# Fitting a minibinder to a Drosophila ubiquitin-like domain

The surface covered by this binder had two characters: an exposed, largely hydrophobic stretch of β-sheet and, beside it, a loop crowded with aspartates. It belongs to a ubiquitin-like domain-containing protein from Drosophila gunungcola, and the binder was a helical miniprotein of 94 residues. All structures and outcomes here came from computation, not from experiment.

Target sequence: MAHQSKILWLFSEDGPHLQYHVIIDEPMAAYLKDKYAEAIGVSPSSLILVFDGKPIQDQDTFDSLAMDDDDIIDVLVS

Starting binder: EQAILALAGGGGRISREELEAIIRRIRGAMNERFREILALAPSRDADVLRRARRLVSQLGKFRYMLAHFDNPLAREVIEEFEAKRRYLDRYLAQ

In silico complex, binder last:
Amino acid sequence: MAHQSKILWLFSEDGPHLQYHVIIDEPMAAYLKDKYAEAIGVSPSSLILVFDGKPIQDQDTFDSLAMDDDDIIDVLVS
Amino acid sequence: EQAILALAGGGGRISREELEAIIRRIRGAMNERFREILALAPSRDADVLRRARRLVSQLGKFRYMLAHFDNPLAREVIEEFEAKRRYLDRYLAQ
Repeated sequence: MAHQSKILWLFSEDGPHLQYHVIIDEPMAAYLKDKYAEAIGVSPSSLILVFDGKPIQDQDTFDSLAMDDDDIIDVLVS
Repeated sequence: EQAILALAGGGGRISREELEAIIRRIRGAMNERFREILALAPSRDADVLRRARRLVSQLGKFRYMLAHFDNPLAREVIEEFEAKRRYLDRYLAQ
């Protein structure tokens, strides 16, 4: 069984814009927060990921949110 | 293992060829969204209009990303987008 992956983007007006590969049926929030937080030098707990106006939950996957390839997740830093 | 690219302003670590591959992927993503918006734009359905607005927002974010590259291809893609956006703006202003 191939593990299908897709590319998505994290966007912040004040921070870097980062491309990520995710496995479409795996929870992604912790992974994305860890990677983005490392890139900008903050704690992952300071990040909120938002897709289509709604915060991404720990259990959400690319598939469960009905995302398309190259979709953009907004990053809010608190 | 998932690859991660950091797209910071200023001197990045990626080669010009790698950067241009990223720019071409962004161009493809923007073109796909533009085509979908035009296909959706005749509808008055609220859910369809919500989808179209999301796609427009994503186009703006991609354009913003491209503006941070110091690269002729990125500038070309921005100009293509601006021409299409003006057409789209007139179309949607009805």

At the start, the binder's Leu7, Ile22, Ile26, Phe62, Tyr64 and Met65 covered the target's Trp9, Phe11, His17 and Ile72, while its Arg25 and Arg33 faced the loop around target Asp70. Each variant was built on the best design so far, which I call the working design.

## The aromatic patch and its acidic rim

The first variant changed phenylalanine 62 to tyrosine and tyrosine 64 to phenylalanine. The predicted consequence was much weaker binding. Binder Phe62 had rested on target Trp9 and Ile72, and Tyr64 had hydrogen-bonded to the backbone of target Glu13. Moving a hydroxyl between these sites might have hurt either, but the variant could not be placed reliably.

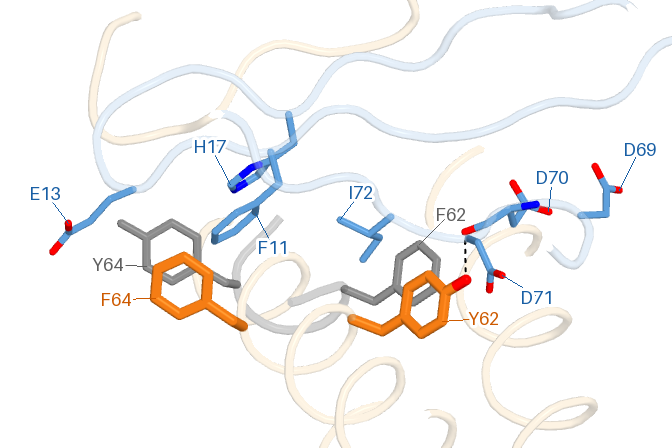
Phenylalanine 62 to tyrosine and tyrosine 64 to phenylalanine near target Phe11, Glu13 and Ile72, with old side chains gray, new ones orange and target residues blue. Only one of the repeated predictions is pictured each time, with dashes for its possible hydrogen bonds; the text counts only contacts that most of the models share.

Arginine 33 to glutamine plus proline 42 to alanine, set against the working design, was computed to bind far more weakly. Binder Arg33 had formed a salt bridge with target Asp71, which neutral glutamine cannot do. Pro42 had no lasting target contact, though replacing it could affect the helix. No dependable complex emerged.

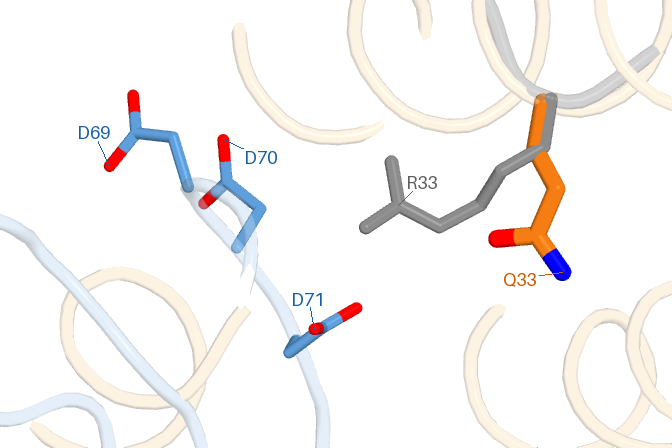
Arginine 33 to glutamine, overlaid on the earlier pose, beside target Asp69, Asp70 and Asp71.

With isoleucine 22 to leucine and phenylalanine 62 to methionine in place, the binder was predicted to underperform the working design. Both original residues had leaned on target Trp9. Leu22 now only grazed target Gln19, and Met62 only brushed Asp70 and Ile72. Staying hydrophobic was apparently not enough to keep the tryptophan covered.

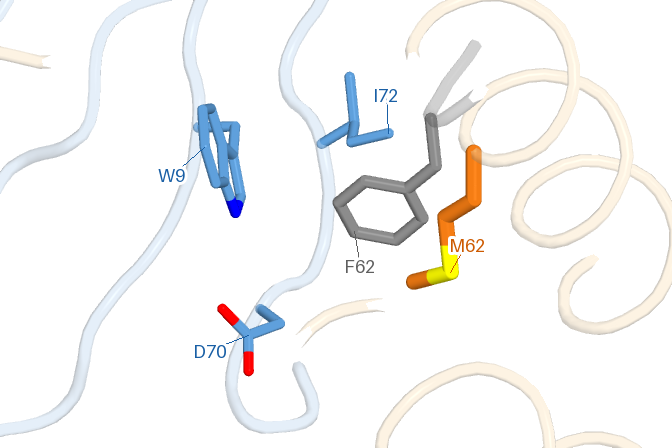
Phenylalanine 62 to methionine with target Trp9, Asp70 and Ile72.

Glutamine 2 to glutamate with lysine 61 to phenylalanine probably left the binder holding on much less tightly, according to the model. Binder Gln2 had been peripheral, but Lys61 had lain across target Phe11 and Ile72 and paired its charge with Asp74. Phenylalanine offers the nonpolar surface without the charge. Its placement remained uncertain.

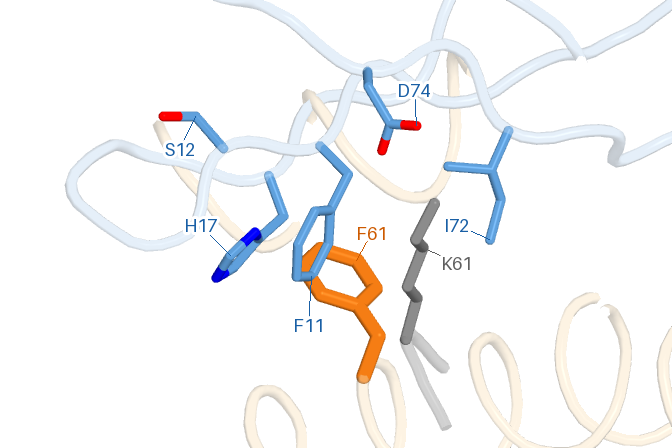
Lysine 61 to phenylalanine, overlaid on the earlier pose, near target Phe11, Ile72 and Asp74.

Next came leucine 5 to glutamate and lysine 61 to aspartate, which greatly weakened predicted binding. Binder Leu5 had only skimmed the target's His17 strand. Asp61 would bring a negative charge toward target Asp74, a plausible source of repulsion, although there was no trustworthy model of the complex to confirm it.

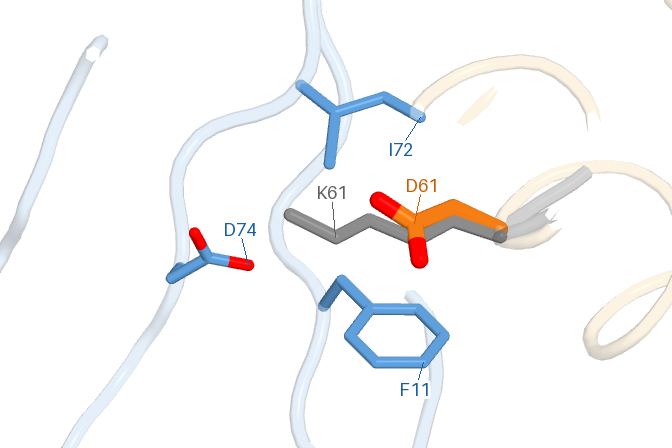
Lysine 61 to aspartate, overlaid on the earlier pose, with target Phe11, Ile72 and Asp74.

## Between Trp9 and the aspartate loop

Compared with the working design, isoleucine 22 to tyrosine plus arginine 25 to isoleucine came out far weaker in the prediction. Binder Arg25 had rested against target Ile7 and formed salt bridges with Asp69 and Asp70. Isoleucine cannot replace that charge, and Tyr22 may have crowded target Trp9. The binding arrangement was unresolved.

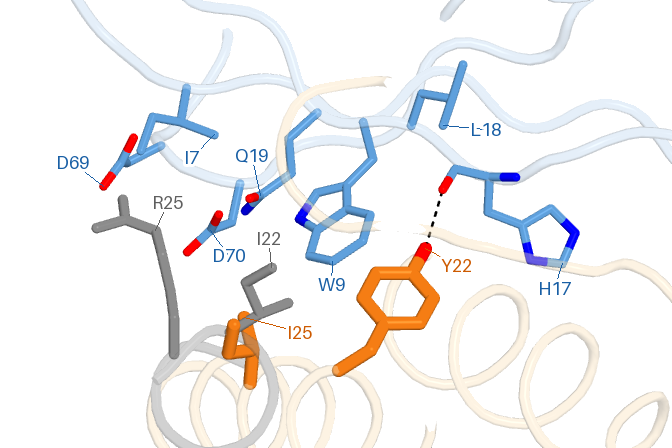
Arginine 25 to isoleucine and isoleucine 22 to tyrosine near target Ile7, Trp9, Asp69 and Asp70.

Carrying arginine 25 to tyrosine and lysine 61 to tryptophan, the binder fell far short of the working design in computed binding. Both original side chains had paired with target aspartates. The model found no convincing position for the variant, suggesting that extra aromatic surface was a poor trade for those charges.

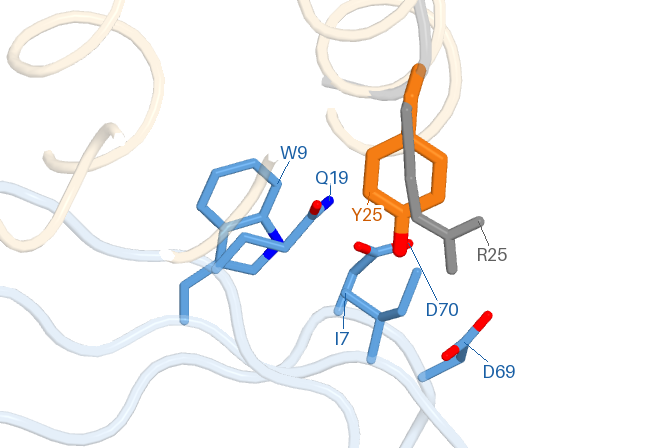
Arginine 25 to tyrosine, overlaid on the earlier pose, near target Ile7, Asp69 and Asp70.

Arginine 25 to lysine with tyrosine 64 to phenylalanine was expected to loosen binding considerably. Binder Lys25 touched target Ile7 and Gln19 but, despite its charge, made no salt bridge to the loop. Phe64 kept target Phe11 while losing His17 and the hydrogen bond to Glu13. Both seemingly conservative changes had removed polar interactions.

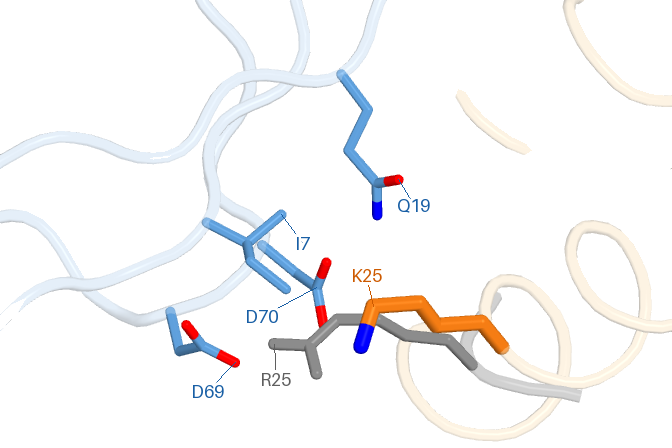
Arginine 25 to lysine with target Ile7, Gln19, Asp69 and Asp70.

The modelled result of phenylalanine 62 to isoleucine and histidine 68 to phenylalanine was a steep drop in binding. Binder His68 had not been a regular part of the interface. A short, branched Ile62 might not span target Trp9 and Ile72 as the ring had, but the complex was too uncertain to tell.

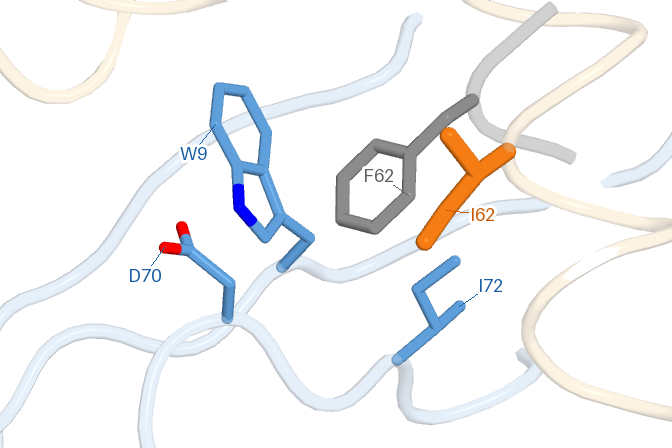
Phenylalanine 62 to isoleucine near target Trp9, Asp70 and Ile72.

Leucine 5 to aspartate plus methionine 65 to histidine, versus the working design, gave far weaker predicted binding. Binder Met65 had nestled among target Trp9, Phe11, His17 and Ile72. A rigid, polar histidine may fit there badly, and Asp5 added negative charge opposite an acidic target. Again, no reliable arrangement was found.

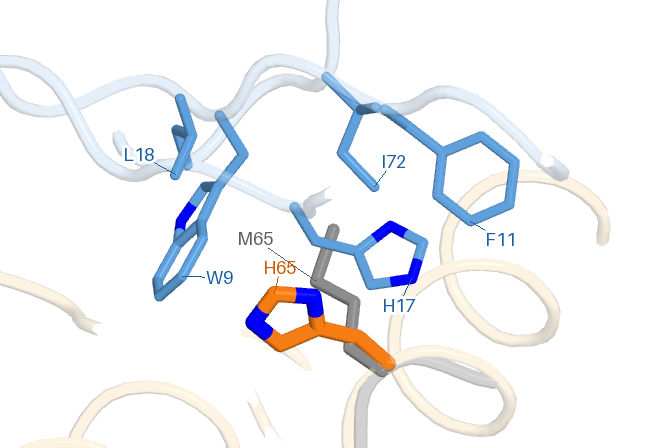
Methionine 65 to histidine, overlaid on the earlier pose, among target Trp9, Phe11, His17 and Ile72.

## The His17 edge and the center of the patch

With leucine 7 to tyrosine and tyrosine 64 to leucine in place, the binder outperformed the working design in predicted binding. Binder Tyr7 kept Leu7's contact with target His17 but not with Trp9, and Leu64 made no consistent contact. Elsewhere, binder Phe62 reached target Phe11, and Arg25 gained a hydrogen bond to Gln19 while losing its salt bridge to Asp69. The local contacts do not explain the gain, though the binder may have settled differently. Both changes were carried forward.

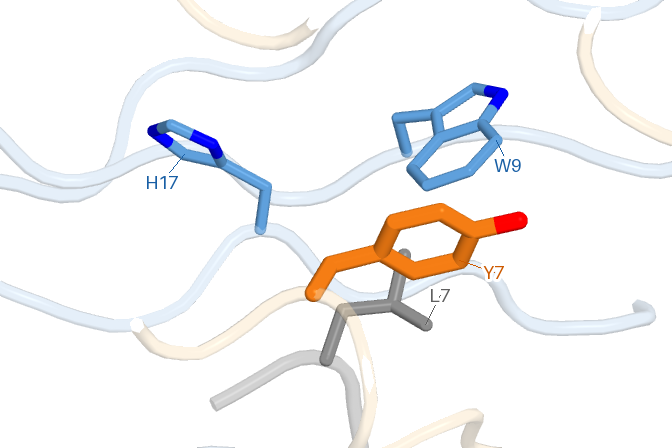
Leucine 7 to tyrosine beside target Trp9 and His17.

Arginine 33 to lysine with leucine 64 to phenylalanine probably left the binder about as tightly bound, going by the calculation. Binder Lys33 kept the salt bridge to target Asp71 but lost the arginine's links to Asp68 and Asp69. Phe64 picked up target Phe11, Glu13 and His17. Gains and losses may have cancelled, and the working design stayed unchanged.

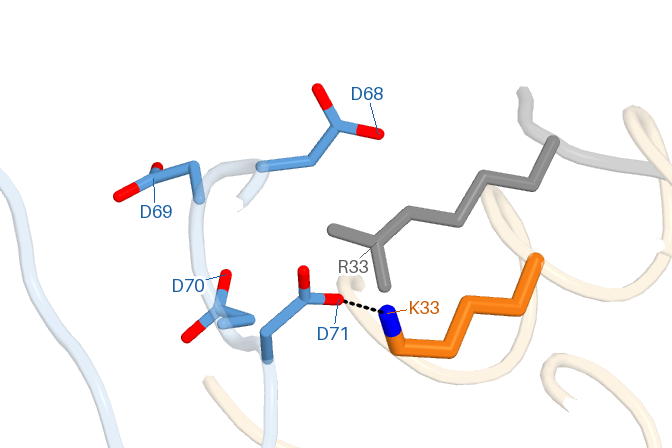
Arginine 33 to lysine facing target Asp68 through Asp71.

Alanine 29 to threonine together with phenylalanine 62 to methionine sharply reduced predicted binding. Binder Thr29 hydrogen-bonded to target Asp70, which alanine had only brushed. Met62 touched target Trp9, Asp70 and Ile72 but lost Phe11. The new hydrogen bond apparently did not offset the pair's costs.

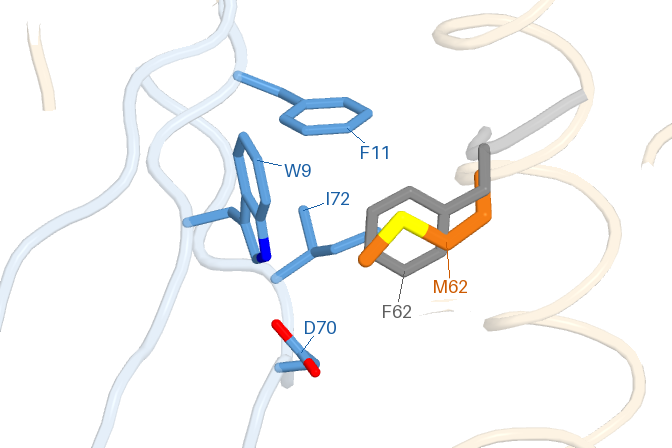
Phenylalanine 62 to methionine with target Trp9, Phe11, Asp70 and Ile72.

Against the working design, glutamine 58 to asparagine plus phenylalanine 62 to methionine was modelled as far weaker. Binder Asn58 preserved the hydrogen bond to target Asp71, whereas Met62 withdrew from Trp9 and Phe11. Binder Ile26 and Lys61 also lost contact with those rings, suggesting that the whole hydrophobic patch had loosened.

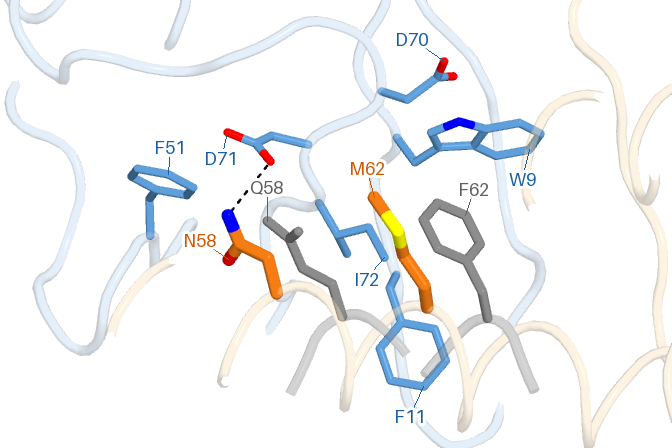
Phenylalanine 62 to methionine and glutamine 58 to asparagine near target Trp9, Phe11, Asp71 and Ile72.

Given arginine 33 to lysine and phenylalanine 62 to methionine, the binder trailed the working design by a wide predicted margin. Binder Lys33 held only target Asp71, and Met62 lay against Asp70, away from the aromatic rings. Since Lys33 had been tolerated alongside Phe64, methionine was the likelier cause.

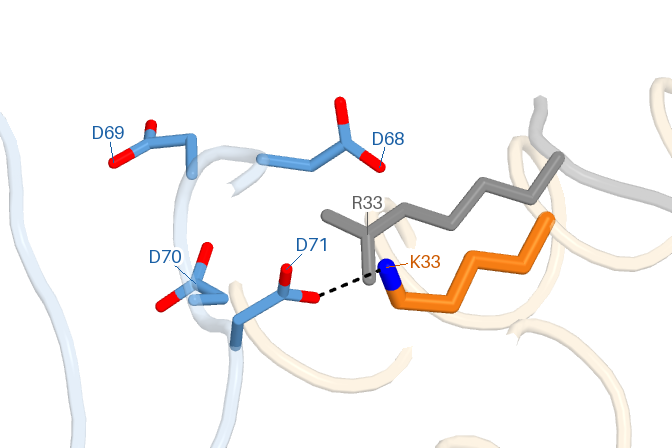
Arginine 33 to lysine beside target Asp68 through Asp71.

## Around Asp70, Asp71 and Asp74

Arginine 33 to lysine with glutamine 58 to asparagine likely made the binder hold more tightly, the model indicated. Binder Lys33 kept the salt bridge to target Asp71 and the hydrogen bond to Asp69's backbone, though not the salt bridge to Asp68. The shorter Asn58 still hydrogen-bonded to target Asp71 and now also met Ile72.

Binder Ala29 came up against target Asp70 and Arg54 paired with Asp71, hinting at a closer fit, although binder Glu36 approached the like-charged Asp68. Both changes were kept, and neither can take sole credit. Each had fared badly with Met62, which strengthened the case against that methionine.

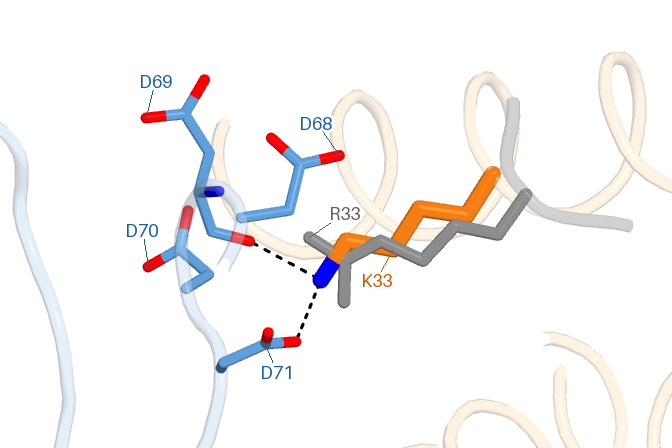
Arginine 33 to lysine with the target loop from Asp68 to Asp71.

The computed consequence of alanine 8 to arginine and phenylalanine 62 to tyrosine was much weaker binding. Binder Arg8 touched target Pro16, where alanine had grazed Gln19. Tyr62 kept the ring's contacts and added hydrogen bonds to target Trp9 and Asp70's backbone, while binder Arg25 lost its bond to Gln19. These contacts hardly explain so large a loss; burying the hydroxyl may have carried a cost.

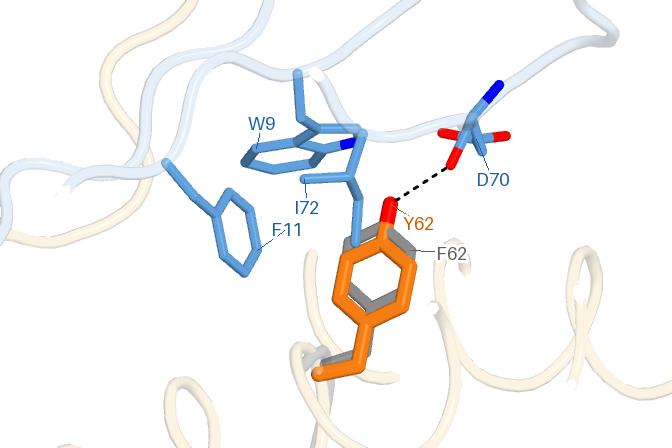
Phenylalanine 62 to tyrosine among target Trp9, Phe11, Asp70 and Ile72.

Alanine 29 to serine plus lysine 33 to isoleucine, relative to the working design, was predicted to be far weaker. Binder Ser29 added a hydrogen bond to target Asp70, but Ile33 lost all of the lysine's hold on the loop. New salt bridges from binder Arg25, Arg51 and Arg54 apparently did not compensate.

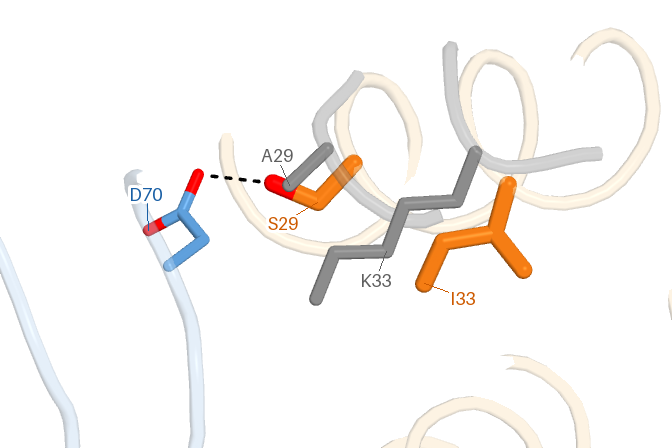
Lysine 33 to isoleucine and alanine 29 to serine near target Asp70, with the old binder overlaid on the new pose.

With arginine 25 to isoleucine and lysine 61 to histidine in place, the binder's computed binding lay far below the working design's. Binder Ile25 no longer engaged target Ile7, Gln19 or Asp70. His61 stayed on target Phe11 and Ile72 but offered Asp74 a hydrogen bond instead of a salt bridge. Losing both positive charges plausibly mattered.

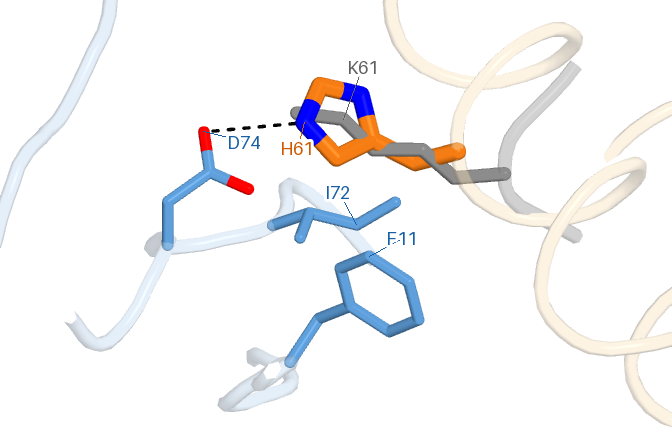
Lysine 61 to histidine with target Phe11, Ile72 and Asp74.

## The interface as a whole

The best design overall combined leucine 7 to tyrosine, arginine 33 to lysine, glutamine 58 to asparagine and tyrosine 64 to leucine. It had a confidently modelled interface and was predicted to bind far better than the starting binder.

Final binder: EQAILAYAGGGGRISREELEAIIRRIRGAMNEKFREILALAPSRDADVLRRARRLVSNLGKFRLMLAHFDNPLAREVIEEFEAKRRYLDRYLAQ

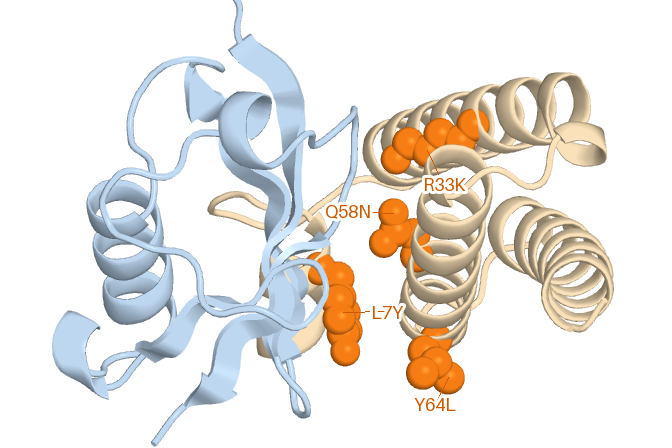
The whole final complex, with the target pale blue, the binder pale orange and side chains that differ from the start as orange spheres.

The predictions favored a hydrophobic center ringed by positive charge, though changes always came in pairs, so preferences at individual positions are inferences. At the center, binder Ile22 and Ile26 covered target Trp9, Phe62 spanned Trp9, Phe11 and Ile72, and flexible Met65 lay over Trp9, Phe11 and His17. Every variant that replaced Phe62 did worse, whether with methionine, isoleucine or tyrosine. Position 64 was more forgiving and needed no lasting target contact.

At the rim, the predictions favored long, basic binder side chains: arginine at 25 for target Asp70, lysine or arginine at 33 for Asp71, Arg54 for Asp52 and Asp71, and lysine at 61 for Asp74. A small alanine at 29 and an amide at 58, preferably asparagine alongside Lys33, completed the fit. They argued against neutralizing or reversing those charges, putting polar groups into the hydrophobic center, or counting on an extra hydrogen bond to make up for lost packing or a lost salt bridge.